The target was Cmr5, a bacterial CRISPR type III-B/RAMP module-associated protein.

Target sequence: MPNLDQRRAAFAWERVENAARILGGEEGKQSKAYESYKNLAKAAPALIMNNGLMQTLAFFWSKGNEHDPKKKEKGPDHHDLLRADILAWLHGSDVAVPVPASYQDAMRFLHSEATSEQYRLATEEAMHLLRWIRQFADS

Starting binder sequence: GDDAAEAVRERLREFLFAGDGDITLDDAQAFVEWIKEFVAQDPELHRAFGDDLAERQEILDNVEFDDEEDVLIFFVELATALIRVIQELDRAQ

Computed backbone of the complex, before any changes:
């Protein structure tokens, strides 16, 4: 059975390929939209370290398309995709903290229900995932 | 100490969540100027971070940033470096 870090890497690989497909279409990783995903993934660990997981997720939500009904029709941008990748991983059965997958439910859980230890574990797990996303995004 | 690091985090948040627009090079210059004034008020911090700050000003003056995410990287790396120095100075006291 693959260990947790192997599962993180597998998930990250698939998410990076997904981002290249959605943002880049035929251009894939050569598109400017994909390059924005790559650069956002490079900034995300420092955003988390400086401002915390919740503030980082809130920042991605505010800058993306999903929060605005008019922008949502355009489909997800790189902020939406990276936010969703982080939350999907944290929601998965491989992570010990029960973070919901939707932005609204995840934020409510993190600010109202999570213990200090659960919040710390979710943050550490997000950092572990981002290490792989950054590496695969840049390759 | 903790107050100083939190002040840097609060200022970073103000830029990240300000308005409805992209983060610009003008915003990055404003952050560097804020940091210059912030650091100047503390001789130990000025001594510890002044050379790094000058190098970051040089980056702004000379490096072409292609998009908002490059500017974001500059912001978060600058904030990270300053907070690290603040925390190191606090441990020494």
């Amino acid at each position: 059975m693959p260990n947790l870090d192997q599962r993180r890497a597998a998930f990250a690989w698939e998410r990076v390929e997904n981002a290249a497909r959605i943002l880049g279409g035929e251009e894939g990783k050569q598109s400017k939209a994909y390059e924005s995903y790559k650069n956002l993934a490079k900034a995300a660990p420092a955003l988390i370290m400086n401002n915390g997981l919740m503030q980082t997720l809130a920042f991605f939500w505010s800058k993306g398309n999903e929060h605005d009904p008019k922008k949502k029709e355009k489909g997800p941008d790189h902020h939406d995709l990276l936010r969703a990748d982080i939350l999907a991983w944290l929601h998965g059965s491989d992570v010990a903290v029960p973070v919901p997958a939707s932005y609204q439910d995840a934020m409510r859980f993190l600010h109202s229900e999570a213990t200090s230890e659960q919040y710390r574990l979710a943050t550490e797990e997000a950092m572990h995932l981002l290490r792989w996303i950054r590496q695969f995004a840049d390759s | 100490g903790d107050d100083a690091a939190e002040a840097v985090r609060e200022r970073l948040r103000e830029f990240l969540f300000a308005g409805d627009g992209d983060i610009t090079l003008d915003d990055a210059q404003a952050f560097v100027e804020w940091i210059k004034e912030f650091v100047a008020q503390d001789p130990e911090l000025h001594r510890a971070f002044g050379d790094d700050l000058a190098e970051r000003q040089e980056i702004l003056d000379n490096v072409e940033f292609d998009d908002e995410e490059d500017v974001l990287i500059f912001f978060v790396e600058l904030a990270t470096a300053l907070i690290r120095v603040i925390q190191e100075l606090d441990r020494a006291q």

Every structure and binding effect described here was predicted by computation, not measured.

## Step 1: D67H/E68Y

The first step changed two neighboring binder residues. Asp67, in a loop, grazed the target's Ser36 and Asn39, while Glu68, on helix 4, formed a salt bridge with target Lys63. The takeaway for D67H/E68Y was that predicted binding deteriorated, so the starting design remained the baseline. The variant had no reliable pose. Losing two negative charges may have hurt, but neither substitution could be blamed individually.

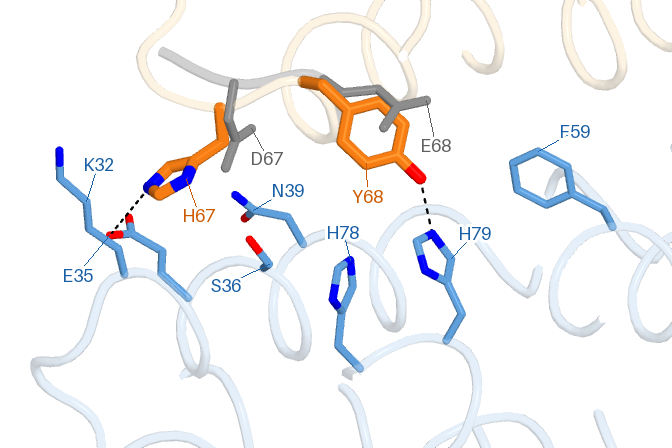
D67H/E68Y near target Ser36, Asn39 and Phe59, with old side chains in gray, new ones in orange and target residues in blue. Each close-up shows one of several predicted models, with close polar atoms joined by dashes; the text follows the consensus of the predictions, so the two can differ.

## Step 2: A79E

Binder Ala79, on helix 4, only just reached target Asn50. With A79E, modelled binding appeared enhanced, and the variant became the baseline. The glutamate packed against Asn50 and hydrogen-bonded to target Asn51, suggesting that a longer, polar side chain suited these two amides. Elsewhere, binder Arg13 gained a hydrogen bond to Asn51, and binder Asp67 gained one to target Asn39.

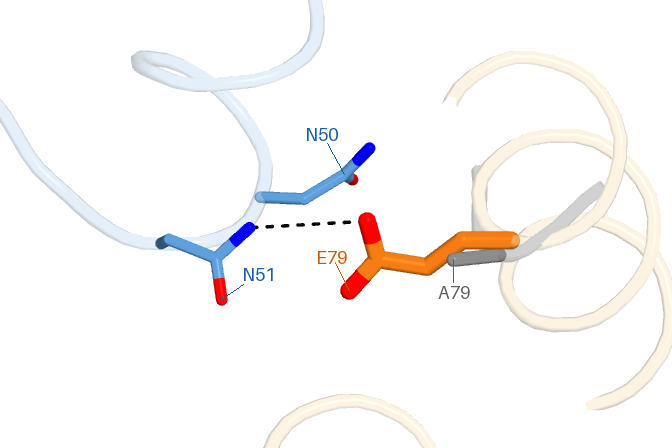
A79E beside target Asn50 and Asn51.

## Step 3: V76F

On the binder's helix 4, Val76 rested against a hydrophobic patch formed by target Ala43, Ala46 and Leu47. The V76F variant was predicted to perform far worse than the baseline and was dropped. It could not be placed confidently on the target. Phenylalanine is also hydrophobic, but its ring probably needed more room than this close-packed spot offered.

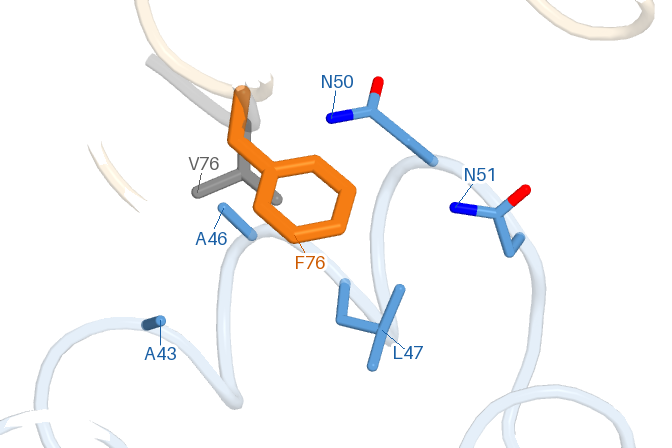
V76F with target Ala43, Ala46 and Leu47.

## Step 4: L12K

Binder Leu12, on helix 1, made only glancing contact with target Asn51. Following L12K, computed affinity fell sharply relative to the baseline, so leucine stayed. No trustworthy pose emerged. A leucine with so little target contact may mainly support the binder's own packing, a job that a charged lysine would do poorly.

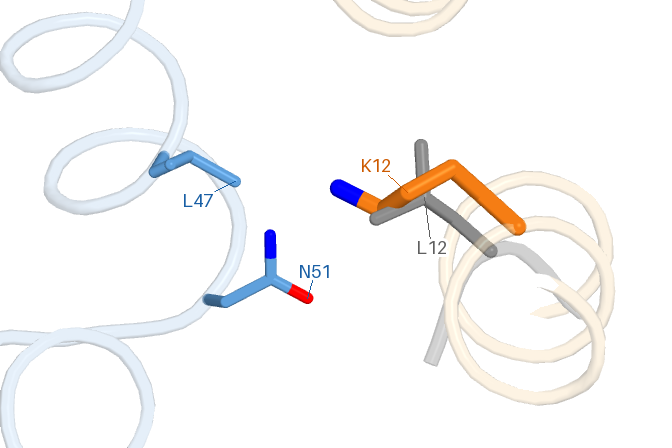
L12K near target Leu47 and Asn51.

## Step 5: L12V

The same binder leucine, at the fringe of target Asn51, next became valine. The L12V variant was predicted to associate less readily than the baseline and was set aside. Val12 had no consistent target contact, while binder Leu16 and Phe17 lost their packing against target Phe59 and Ala58, respectively. Despite some new contacts elsewhere, the shorter, branched side chain may have changed how helix 1 sat.

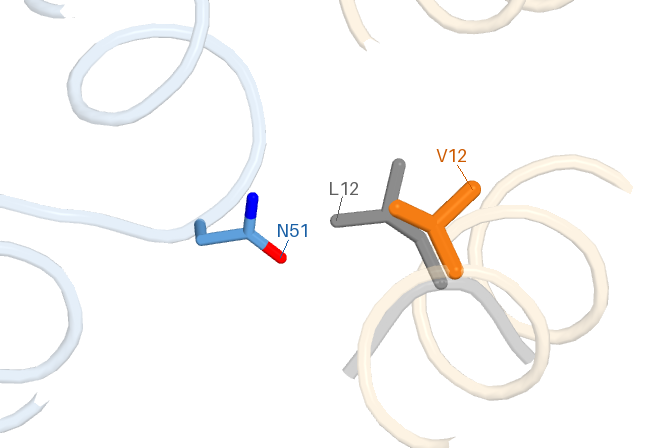
L12V beside target Asn51.

## Step 6: D70E

Binder Asp70, on helix 4, hydrogen-bonded to target Asn39, and this substitution lengthened it by one carbon without changing its charge. For D70E, the upshot was a large improvement in predicted binding, and it joined A79E in the baseline. Glu70 merely brushed Asn39, while binder Glu79 gained a hydrogen bond to target Asn50. That exchange did not readily explain so large an effect.

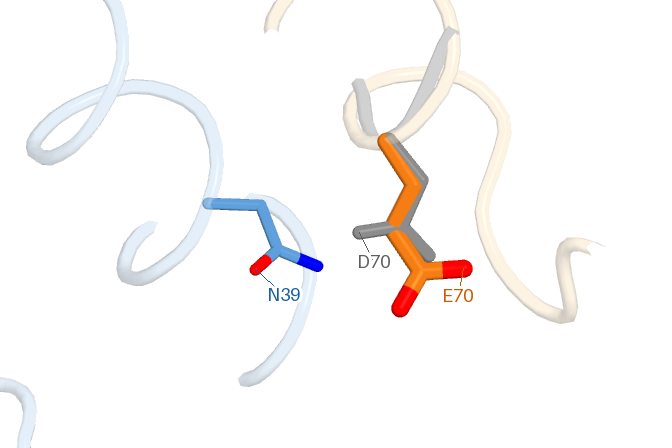
D70E next to target Asn39.

## Step 7: L60F/E79Q

Binder Leu60, on helix 3, had no lasting target contact, whereas Glu79 hydrogen-bonded to the target's Asn50 and Asn51. In the presence of L60F/E79Q, modelled binding appeared greatly diminished, and neither substitution was kept.

Phe60 stayed off the interface. Gln79 still packed against Asn50 but made neither hydrogen bond, and binder Arg13 lost its bond to Asn51. The cause could have been that thinner polar network, strain from the larger ring within the binder, or both.

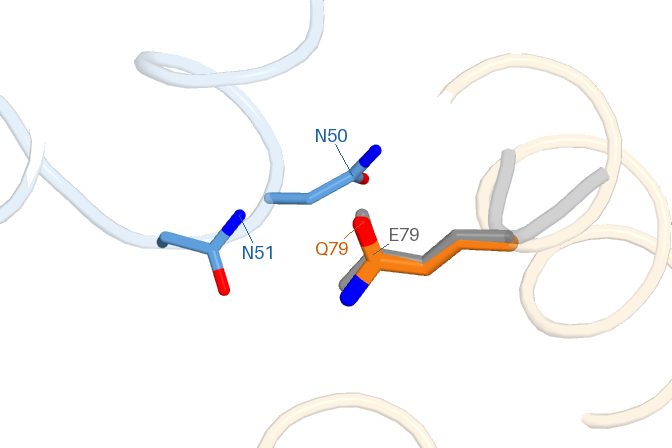
E79Q with target Asn50 and Asn51.

## Step 8: D67N

By now, the binder's loop residue Asp67 hydrogen-bonded to target Ser36 and Asn39. Against the target, D67N was predicted to perform worse than the baseline, so aspartate remained. Asn67 only skimmed that surface, and binder Glu79 lost its bond to target Asn51. Since aspartate and asparagine are nearly the same size, the carboxylate's charge or its strength as a hydrogen-bond acceptor likely mattered.

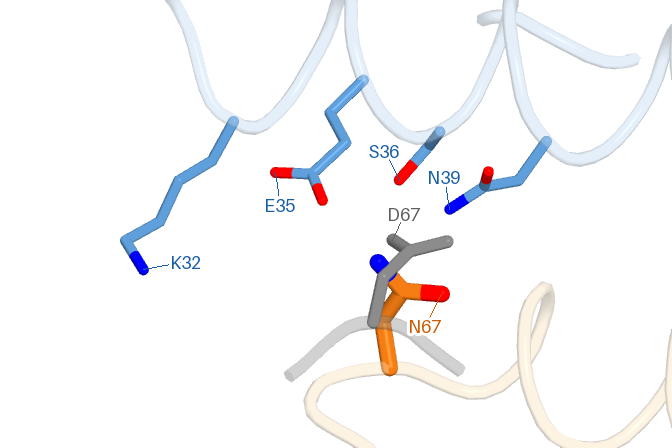
D67N among target Lys32, Glu35, Ser36 and Asn39.

## Step 9: E69L

Binder Glu69, on helix 4, lay against target Ser36, Asn39, Leu40 and His78, and hydrogen-bonded to target His78 and His79. After E69L, expected affinity dropped far below the baseline's, and the variant was discarded. Its position on the target was uncertain. Leucine can offer packing but no side-chain hydrogen bonds, so it probably left the histidines without a partner.

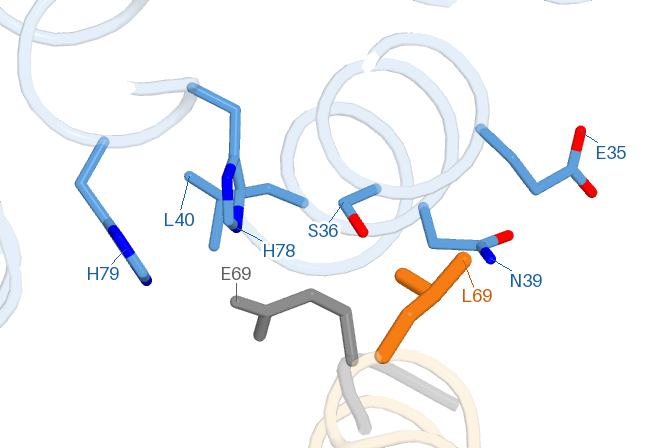
E69L, overlaid on the earlier design's pose, with target Ser36, Asn39, Leu40, His78 and His79.

## Step 10: R13L/E79K

Binder Arg13, on helix 1, hydrogen-bonded to target Asn51 and leaned on target Gln55, while binder Glu79 bonded to target Asn50 and Asn51. The R13L/E79K variant was computed to associate far less readily than the baseline, which stayed in place. There was no dependable pose to inspect. Lysine's charged tip cannot accept hydrogen bonds as glutamate does, a plausible problem here, though this step did not separate the two substitutions.

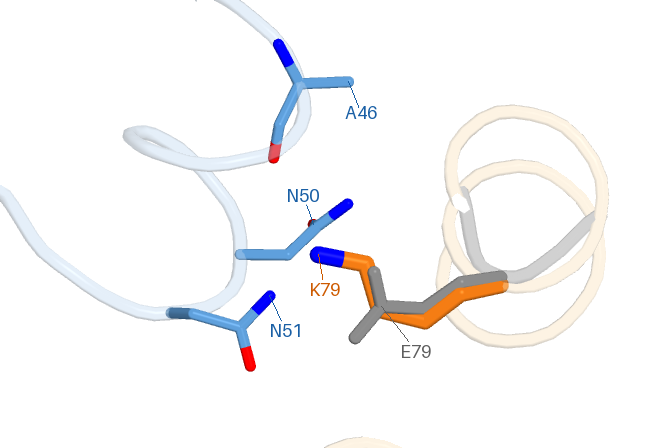
E79K, overlaid on the earlier design's pose, near target Ala46, Asn50 and Asn51.

## Step 11: D67R/E79Q

This pair replaced two binder carboxylates: Asp67, bonded to target Ser36 and Asn39, and Glu79, bonded to target Asn50 and Asn51. The takeaway for D67R/E79Q was a steep decline in predicted binding, and the pair was rejected.

Arg67 formed a salt bridge with target Glu35 but also approached the like charge of target Lys32. Gln79 kept only the Asn51 hydrogen bond, and binder Glu69 lost its bond to target His79. Repulsion and lost hydrogen bonds may together have outweighed the gains.

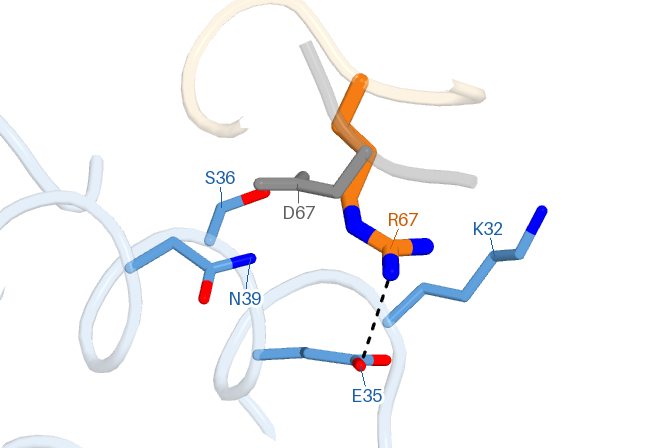
D67R with target Lys32, Glu35, Ser36 and Asn39.

## Step 12: F17Y

Binder Phe17, on helix 1, packed against target Ala58 and Phe59. With the hydroxyl added by F17Y, modelled binding appeared diminished, so phenylalanine was retained. Tyr17 hydrogen-bonded to target Gln55 and to the backbone at Gln55 and Phe59. However, the Ala58 packing disappeared, as did binder Glu79's bond to target Asn51. Accommodating the hydroxyl apparently cost more than its new bonds returned.

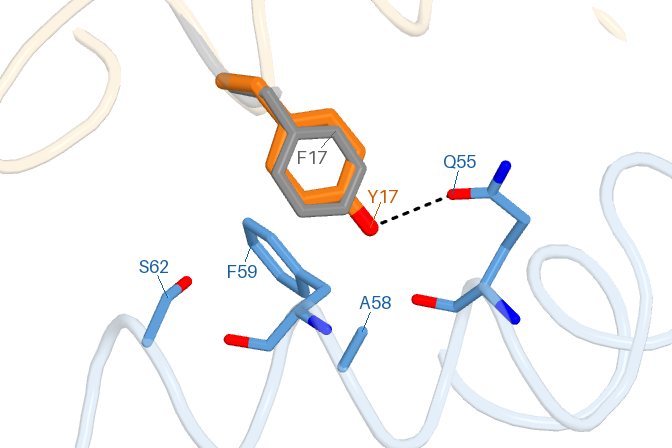
F17Y beside target Gln55, Ala58, Phe59 and Ser62.

## Step 13: R13Q/I73T

Binder Arg13 contacted target Asn51 and Gln55, while Ile73, on the binder's helix 4, nestled against target Asn39, Lys42 and Ala43. The R13Q/I73T variant fared worse than the baseline in the predictions and went no further. Gln13 preserved the Asn51 hydrogen bond but not the Gln55 packing, and Thr73 barely reached Asn39 and Ala43. Both smaller side chains gave up packing, so either could have contributed.

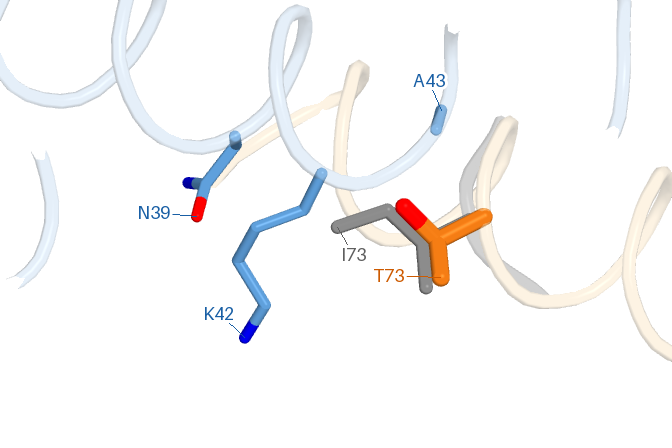
I73T with target Asn39, Lys42 and Ala43.

## Step 14: G21N

Gly21, in a binder loop, used its backbone to hydrogen-bond with target Lys63. Following G21N, predicted affinity held at about the baseline level, and the substitution was not adopted. Asn21 made the same backbone bond and added no contacts, which likely explained why the new side chain mattered so little.

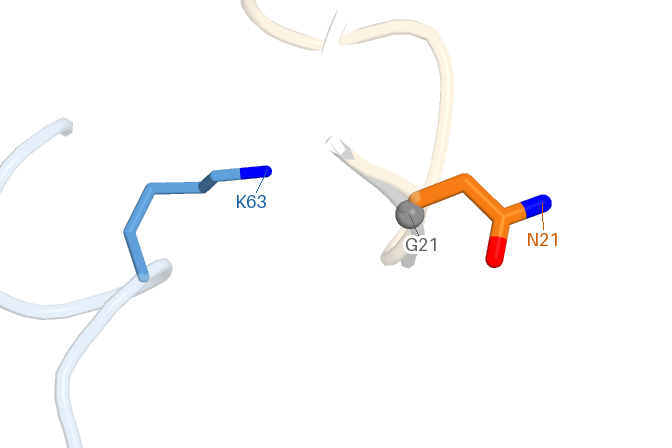
G21N near target Lys63.

## Step 15: R13S/E69S

Serine replaced two long binder residues: Arg13, which reached target Asn51 and Gln55, and Glu69, which bonded to target His78 and His79. The R13S/E69S variant was expected to associate less readily than the baseline and was left behind. Ser13 hydrogen-bonded to Gln55, and Ser69 to the backbone of target Ser36, but neither retained the original hydrogen bonds. Serine was probably too short to reach the histidines, although each substitution's share of the loss remained unknown.

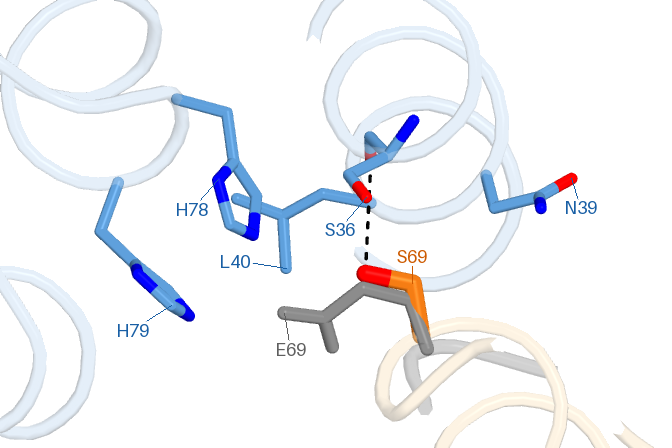
E69S among target Ser36, Asn39, Leu40, His78 and His79.

## Step 16: R13L/I83L

Leucine replaced both binder Arg13, with its hydrogen bond to target Asn51, and binder Ile83, which packed against target Asn50 from helix 4. With R13L/I83L, computed binding appeared enhanced, and both substitutions entered the baseline.

Leu13 packed against target Asn51 and Gln55, and Leu83 maintained the Asn50 contact. A better nonpolar fit may have compensated for the missing hydrogen bond, but neither leucine could take sole credit. The result also made E79K the likelier source of trouble in step 10.

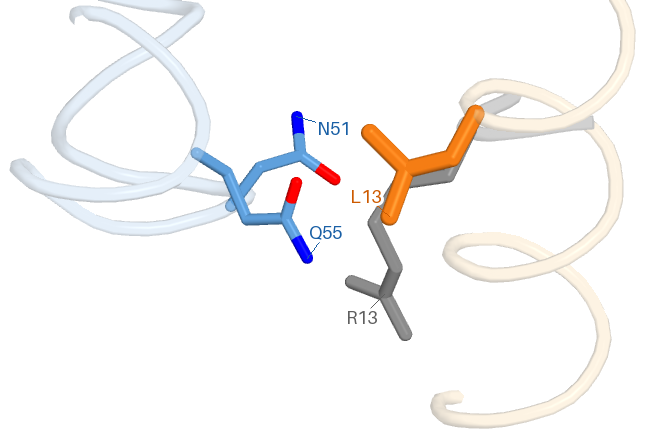
R13L beside target Asn51 and Gln55.

## Step 17: L16Y

Binder Leu16, on helix 1, sat against target Phe59. For L16Y, the verdict was that predicted binding deteriorated severely, leaving the baseline unchanged. Tyr16 touched target Leu47 as well as Phe59, but binder Glu79 lost its hydrogen bond to target Asn51. A bulky ring with a polar tip may have suited this hydrophobic spot poorly, though the contacts alone did not account for the size of the drop.

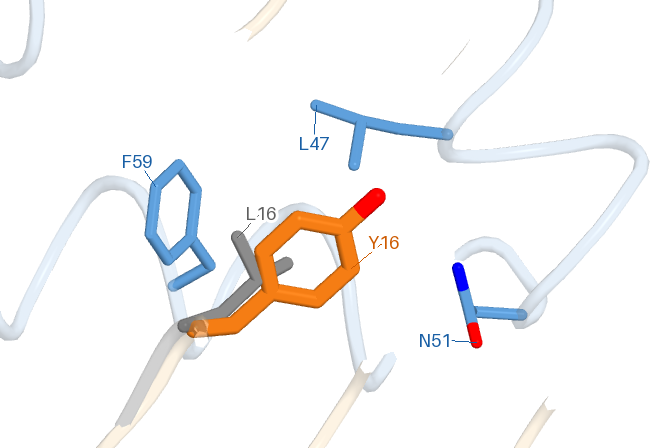
L16Y with target Leu47, Asn51 and Phe59.

## Step 18: E79Q

Binder Glu79, hydrogen-bonded to target Asn50 and Asn51, now became glutamine with no accompanying substitution. The E79Q variant was predicted to perform on par with the baseline, and glutamate was kept. Gln79 made both hydrogen bonds and packed against Asn50, suggesting that bonding mattered more than charge. This pointed toward L60F and D67R as the problems in steps 7 and 11, although those steps used an earlier baseline.

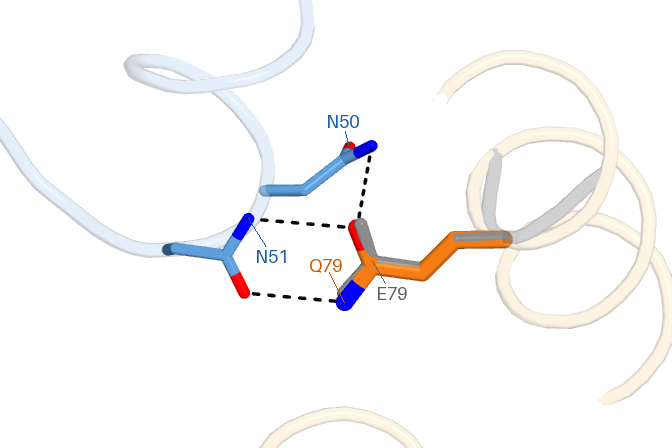
E79Q next to target Asn50 and Asn51.

## The final design

The best design overall carried R13L/D70E/A79E/I83L. It had a confidently modelled interface and was predicted to bind far better than the starting design.

Final binder sequence: GDDAAEAVRERLLEFLFAGDGDITLDDAQAFVEWIKEFVAQDPELHRAFGDDLAERQEILDNVEFDDEEEVLIFFVELETALLRVIQELDRAQ

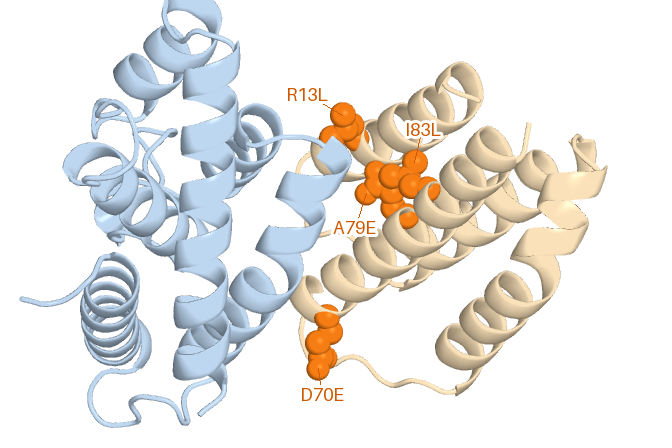
The whole final complex, with the target in pale blue, the binder in pale orange and side chains that differ from the start as orange spheres.

## What Cmr5 wanted from a binder

The predictions favored a closely fitted hydrophobic center. Binder Leu72, Ile73 and Val76 on helix 4 covered the target surface around Ala43, while binder Leu16 and Phe17 on helix 1 met target Phe59. Leucines at binder positions 13 and 83 were favored as a pair.

Around that center, the predictions favored well-placed polar groups: binder Asp67 for target Ser36 and Asn39, binder Glu69 for target His78 and His79, and glutamate or glutamine at binder position 79 for target Asn50 and Asn51. Binder Arg9 and Thr80 added hydrogen bonds at Asn50, and binder Asp22 and Glu68 paired with target Lys63. Glutamate was strongly preferred over aspartate at binder position 70, for unclear reasons and despite ending up near the like charge of target Glu35.

On the binder, the predictions argued against aromatic bulk at positions 16 and 76, a hydroxyl on the ring at 17, lysine or valine at 12, and removal of the carboxylates at 67 and 69. They tended to favor a new contact only when the existing packing and hydrogen bonds largely survived it.